The target is a cytosolic protein from Falsibacillus.

Target sequence: MSFFGRVLQRFQHQCETSEHHIDPSLETHYYRTSFDKAYEAVGQLFSKDVYEAVSHSKEHGEWGFMKKGSEPFFIIASVVTVRPFETAVDFKLTYEKTKVTGPYPSMKNEIISFYRELDKILPYLGKK

Starting minibinder sequence: MTPEEQLLTLDPERRLFLAAARLSNARKHARRGEGSGKPSEREREIRAAYAARAEELEAFVERLVREELQ

The predicted pose of the binder on its target:
Amino acid sequence: MSFFGRVLQRFQHQCETSEHHIDPSLETHYYRTSFDKAYEAVGQLFSKDVYEAVSHSKEHGEWGFMKKGSEPFFIIASVVTVRPFETAVDFKLTYEKTKVTGPYPSMKNEIISFYRELDKILPYLGKK
Amino acid sequence: MTPEEQLLTLDPERRLFLAAARLSNARKHARRGEGSGKPSEREREIRAAYAARAEELEAFVERLVREELQ
Repeated sequence: MSFFGRVLQRFQHQCETSEHHIDPSLETHYYRTSFDKAYEAVGQLFSKDVYEAVSHSKEHGEWGFMKKGSEPFFIIASVVTVRPFETAVDFKLTYEKTKVTGPYPSMKNEIISFYRELDKILPYLGKK
Repeated sequence: MTPEEQLLTLDPERRLFLAAARLSNARKHARRGEGSGKPSEREREIRAAYAARAEELEAFVERLVREELQ
């Protein structure tokens, strides 16, 4: 195992969205909106005190939040405009504590909730 | 402040964790839409941008790991 591979093994609990995900509830959502509006909307979604902004880069279409409390998820949101007014939002959650086993269903439910809220504030187009 | 500079304000364990998570995410997007047909010019640009991002993050992660081992 490479030196690099040994470092990455520390991150054993992740849940993410993708194109054509085998789980339909984790398929990427698309919105009929500009990059700027989508990026701003994602920021608003995580404006609650339970989230701490850890890093962000509008240049890369990326937000990074840490959920505060006893279960600190690291949340990466990615905003990608693939065509004019066709903007994808993807999520990747990583569980920081390596001692706690198996919160995949909890992370999945968080993503479903994020999309449910985002669908209310952006014009949802569908999935690919 | 650059996204990497933002991470350097965190303790060593947390910044490595977050940098590795960001690297994994960049690699995912570098393969966005792979296998779903002939990519458009825009899709190729997006993949290339994330591939470049992944290379930057890889170098950053390697630096953090070396500093941790010393």

All structures and outcomes here are computed predictions, and none has been tested experimentally.

## Trial 1

Problem: Binder loop residue L10 only grazes target V54. What does L10E do?

Solution: It is predicted to be neutral, so the starting sequence remains the working design. Glutamate grazes V54 too, suggesting that this position is too peripheral to matter much.

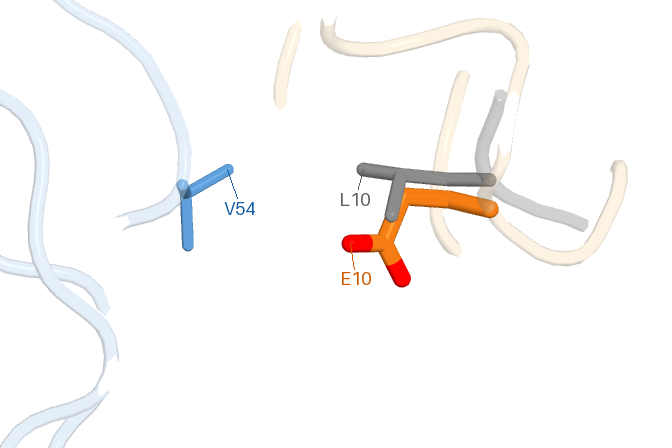
L10E beside target V54, with the old side chain gray, the new one orange and the target blue. These views use one predicted model apiece and draw its polar contacts as dashes; the text goes by what most predictions agree on, which may be fewer bonds.

## Trial 2

Problem: Binder loop residue R32 forms salt bridges with target E19 and D90 and hydrogen-bonds to Y30. How does R32L fare?

Solution: Predicted affinity decreases sharply, and R32 stays. Leucine rests against target E19 and V80, but a hydrocarbon probably cannot replace a positive charge between two acidic residues.

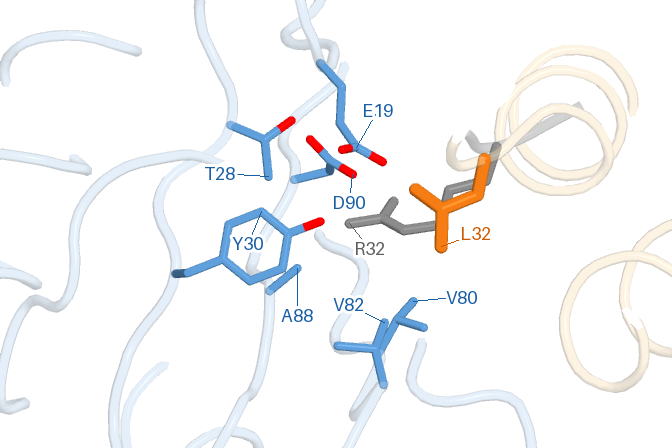
R32L among target E19, Y30, V80 and D90.

## Trial 3

Problem: S24, in binder helix 2, hydrogen-bonds to target K92. What follows from S24N?

Solution: The mutation is expected to hurt and is dropped. Asparagine loses the bond and hardly meets K92. Although both side chains are polar, serine's short hydroxyl apparently suits the spacing better.

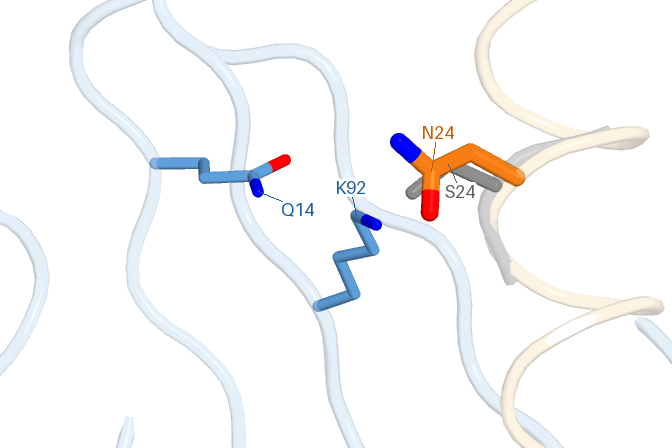
S24N near target Q14 and K92.

## Trial 4

Problem: A21, in binder helix 2, lies against target F74. What is the effect of A21K?

Solution: It comes out behind in the prediction, so A21 remains. Lysine keeps the F74 contact, touches target T94 and hydrogen-bonds to Q14. The cost of partly burying a long, charged side chain may outweigh these additions.

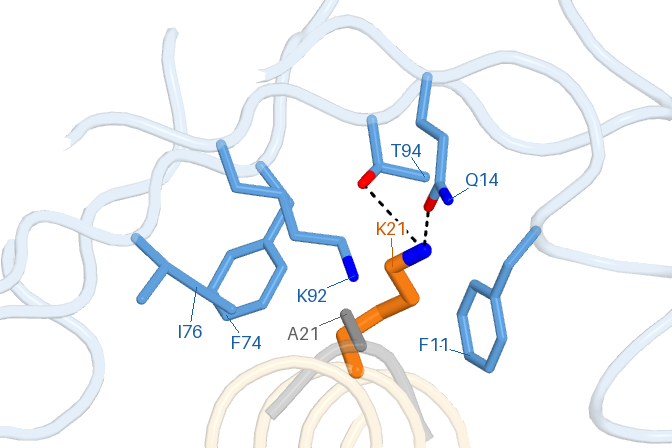
A21K with target Q14, F74 and T94.

## Trial 5

Problem: K28, in binder helix 2, touches target E16 and hydrogen-bonds to the T17 backbone. Binder L69, in helix 3, has no lasting target contact. How does K28N/L69M compare?

Solution: The pair is predicted to be deleterious and is discarded. N28 merely brushes target E16, and M69 remains unengaged. Lost polar contact at position 28 is a plausible cause, though neither mutation is tested alone.

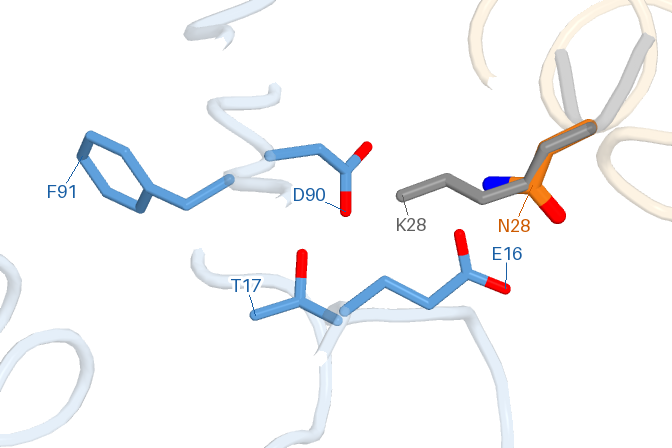
K28N beside target E16 and T17.

## Trial 6

Problem: P3, in binder helix 1, sits against target S57. What happens with P3V?

Solution: Predicted affinity increases, and P3V enters the working design. Valine touches the same serine. Binder R22 gains a hydrogen bond to the target S55 backbone, while some packing with target M66 and F74 disappears. These contacts do not clearly explain the gain.

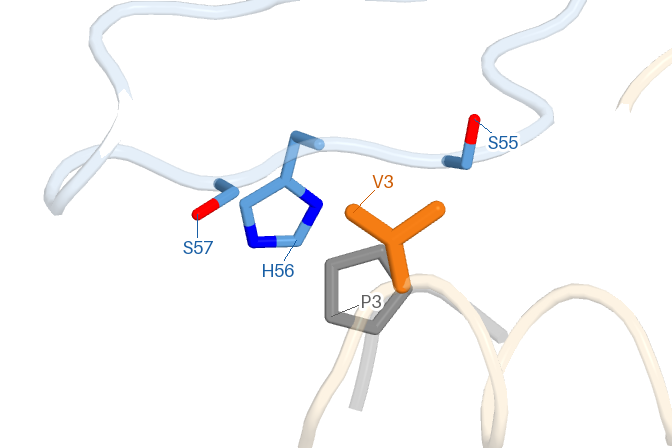
P3V near target S55, H56 and S57.

## Trial 7

Problem: Binder K28 still meets target E16 and the T17 backbone. What does K28S change?

Solution: The prediction is about level, so K28 stays. Serine hydrogen-bonds to target E16 and K92, but binder R32 loses its links to target E19 and Y30, and binder Y50 its bond to target H60. Gains and losses may cancel.

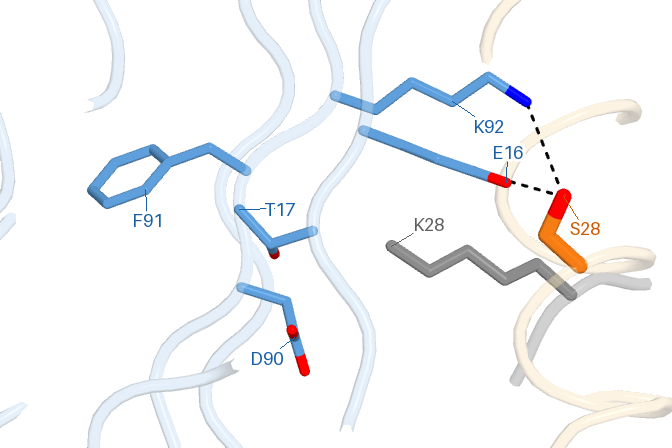
K28S with target E16, T17 and K92.

## Trial 8

Problem: Q6, in binder helix 1, touches target S55 and hydrogen-bonds to the H56 backbone. Binder E68, in helix 3, has no stable target partner. How does Q6L/E68Q fare?

Solution: This combination is expected to hurt and is set aside. L6 still touches S55, but its side chain cannot hydrogen-bond, and Q68 finds no partner. The missing H56 bond is the likelier cause, although the mutations are not separated.

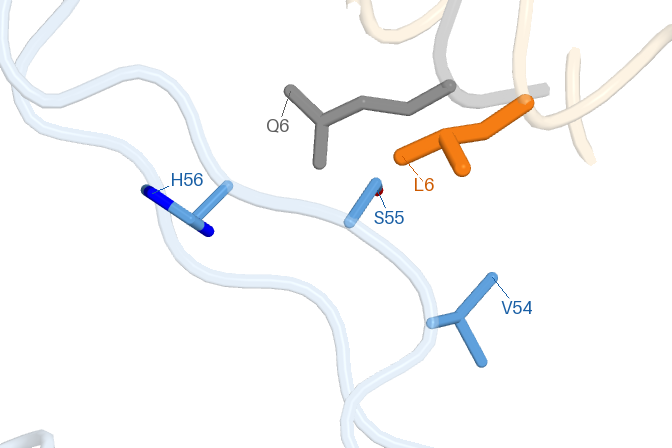
Q6L beside target V54, S55 and H56.

## Trial 9

Problem: Binder loop residue G33 makes no persistent target contact. What comes of G33S?

Solution: Predicted affinity is essentially unchanged, and glycine is retained. Serine hydrogen-bonds to target E19 through both backbone and side chain, but these bonds may be worth little more than those to water that they replace.

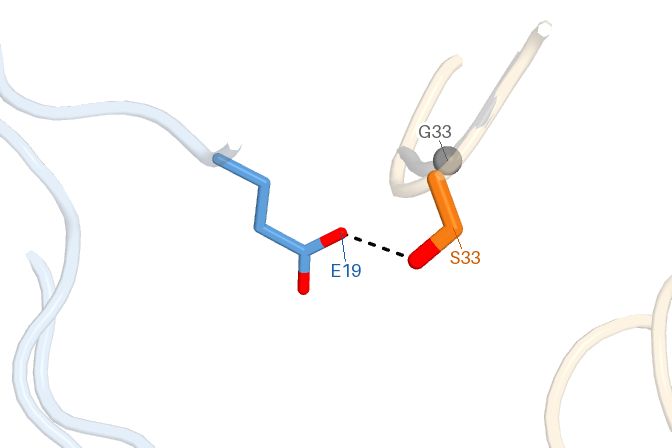
G33S next to target E19.

## Trial 10

Problem: R22, in binder helix 2, hydrogen-bonds to target S55 and forms a salt bridge with target E62. What does R22F do?

Solution: It comes out ahead in the prediction and joins P3V in the working design. Phenylalanine lies against target E62, F74 and I76, while binder V3 gains contact with target S55. A flat ring probably covers this partly hydrophobic sheet well enough to outweigh the lost polar bonds.

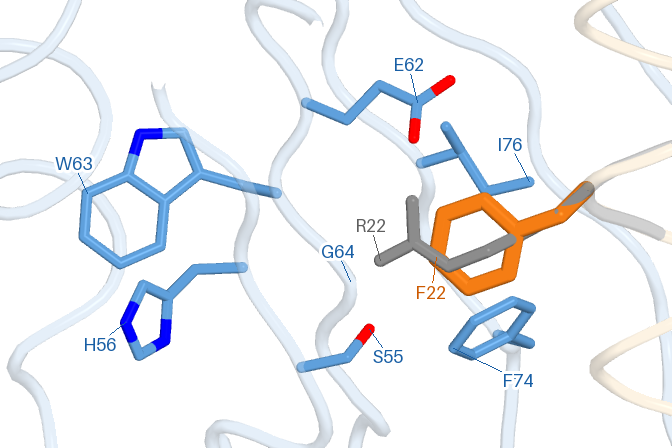
R22F among target S55, E62, F74 and I76.

## Trial 11

Problem: Binder E68 still lacks a steady partner on the target. How does E68A compare?

Solution: The mutation is predicted to be neutral and is not adopted. Alanine makes no lasting contact either, which presumably leaves the interface as it is.

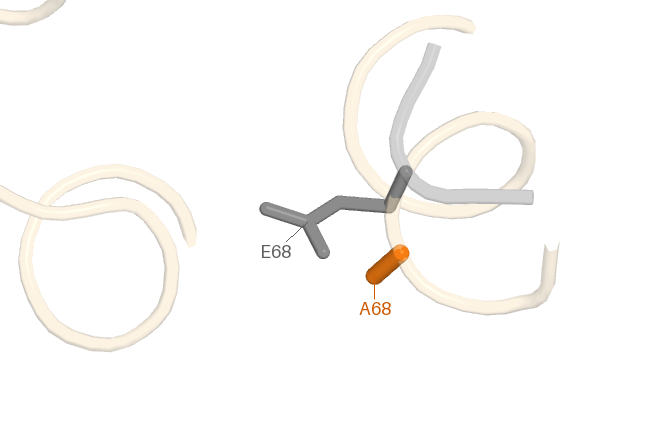
E68A, with no target residue near enough to show.

## Trial 12

Problem: Binder Q6 contacts target S55 and the H56 backbone. R53, in binder helix 3, touches target H60 and forms a salt bridge with target E62. What results from Q6N/R53N?

Solution: Predicted affinity decreases, and neither mutation is kept. N6 hydrogen-bonds to S55 instead of H56, and N53 keeps the H60 contact without the salt bridge. Shorter reach, lost charge or both could be responsible.

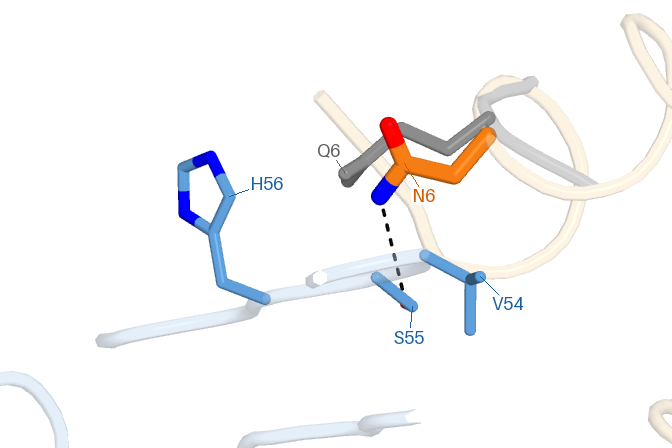
Q6N near target V54, S55 and H56.

## Trial 13

Problem: L7, in binder helix 1, skims target V54, while binder F22 covers target E62, F74 and I76. What is the effect of L7F/F22I?

Solution: The pair comes out behind in the prediction and is dropped. F7 meets target S55, while I22 keeps F74 and I76 but loses E62. Branched isoleucine may fit the sheet less well than a ring, though added bulk at position 7 could also matter.

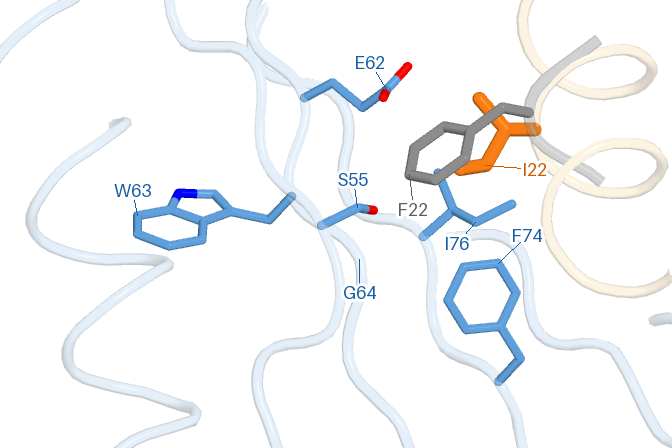
F22I with target E62, F74 and I76.

## Trial 14

Problem: Binder K28 lies along target E16 and bonds to the T17 backbone. What happens with K28Y?

Solution: It is predicted to be strongly deleterious, so lysine remains. Tyrosine trades those contacts for packing against target S18 and a hydrogen bond to the E19 backbone. Its rigid bulk may fit poorly at a polar site that accepts flexible lysine or small serine.

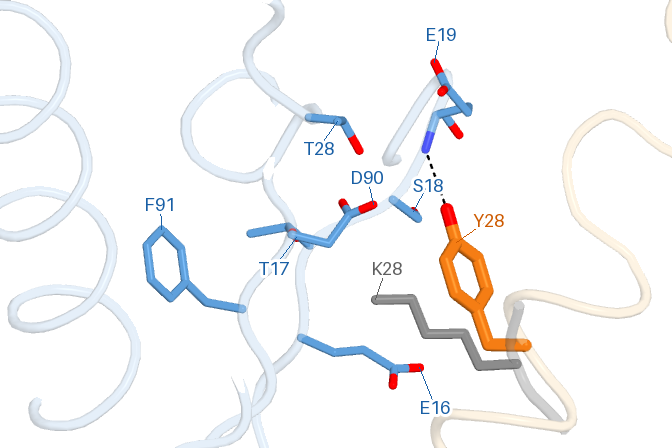
K28Y beside target E16, T17, S18 and E19.

## Trial 15

Problem: In binder helix 2, L18 touches target F74, and F22 touches target E62, F74 and I76. How does L18P/F22H fare?

Solution: The pair is predicted to be beneficial, and both mutations enter the working design. P18 nestles against target V54 and F74. H22 keeps the I76 contact and hydrogen-bonds to target S55 and E62. Binder R14 gains a salt bridge with target E52, and binder F17 and A20 reach target M66 and F11, respectively.

Histidine may combine ring packing with polar bonding, while proline, usually disruptive within helices, may adjust how this one sits. Neither can be credited alone.

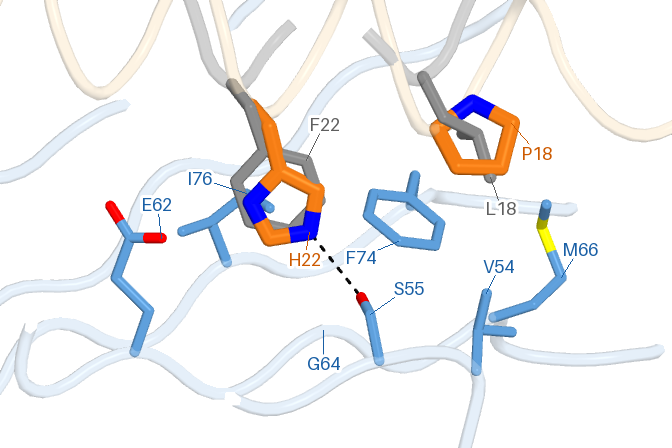
L18P/F22H among target V54, S55, E62, F74 and I76.

## Trial 16

Problem: R42, in binder helix 3, hydrogen-bonds to the target T81 backbone and touches V82. What does R42K do?

Solution: Predicted affinity holds about steady, and R42 stays. Lysine keeps the V82 contact without the hydrogen bond, suggesting that this bond contributes little.

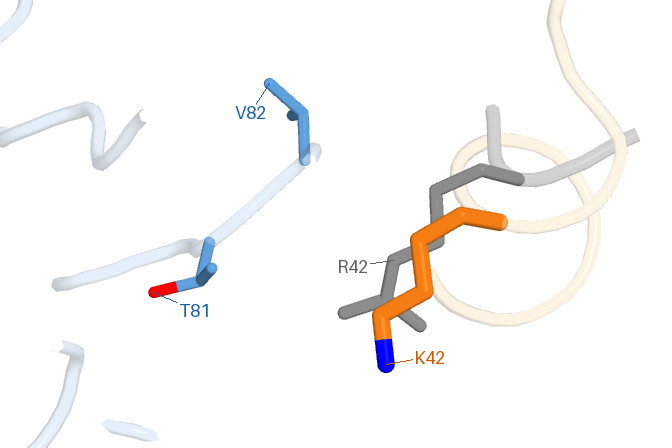
R42K near target T81 and V82.

## What the predictions favor

The best design carries P3V/L18P/R22H relative to the start and comes out far ahead of it in the prediction.

Final sequence: MTVEEQLLTLDPERRLFPAAAHLSNARKHARRGEGSGKPSEREREIRAAYAARAEELEAFVERLVREELQ

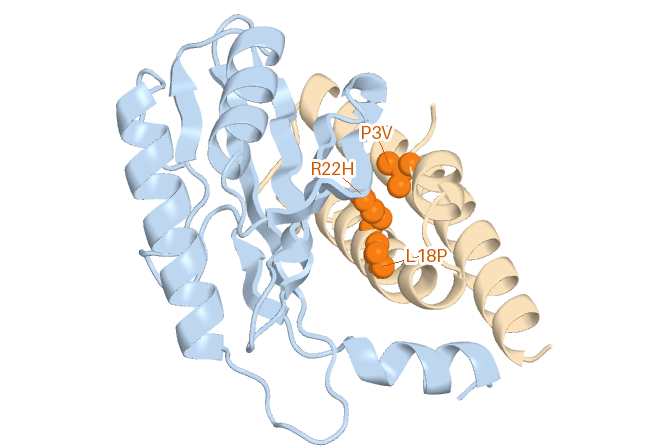
The final complex, with the target pale blue, the binder pale orange and the side chains changed from the start as orange spheres.

Binder helix 2 carries much of the modelled interface, with F17, P18 and A21 covering the hydrophobic surface around target F74. The predictions favor a small residue at binder position 21 and a ring at 22, with histidine alongside P18 the best combination tried. At the target's polar sites, they favor binder S24 facing K92, lysine or serine at 28 facing E16, and especially R32 between target E19 and D90.

In binder helix 1, they prefer valine to proline at position 3 and, less certainly, glutamine at 6 to reach the target H56 backbone. In the final model, binder helix 3 also meets target F3, F4, V7 and R10, contacts whose value no trial isolates.

The predictions argue against leucine at binder position 32, tyrosine at 28, lysine at 21 and asparagine at 24. Extra hydrogen bonds alone, as at position 33, need not raise predicted affinity: a side chain's size and chemistry have to suit the patch it faces.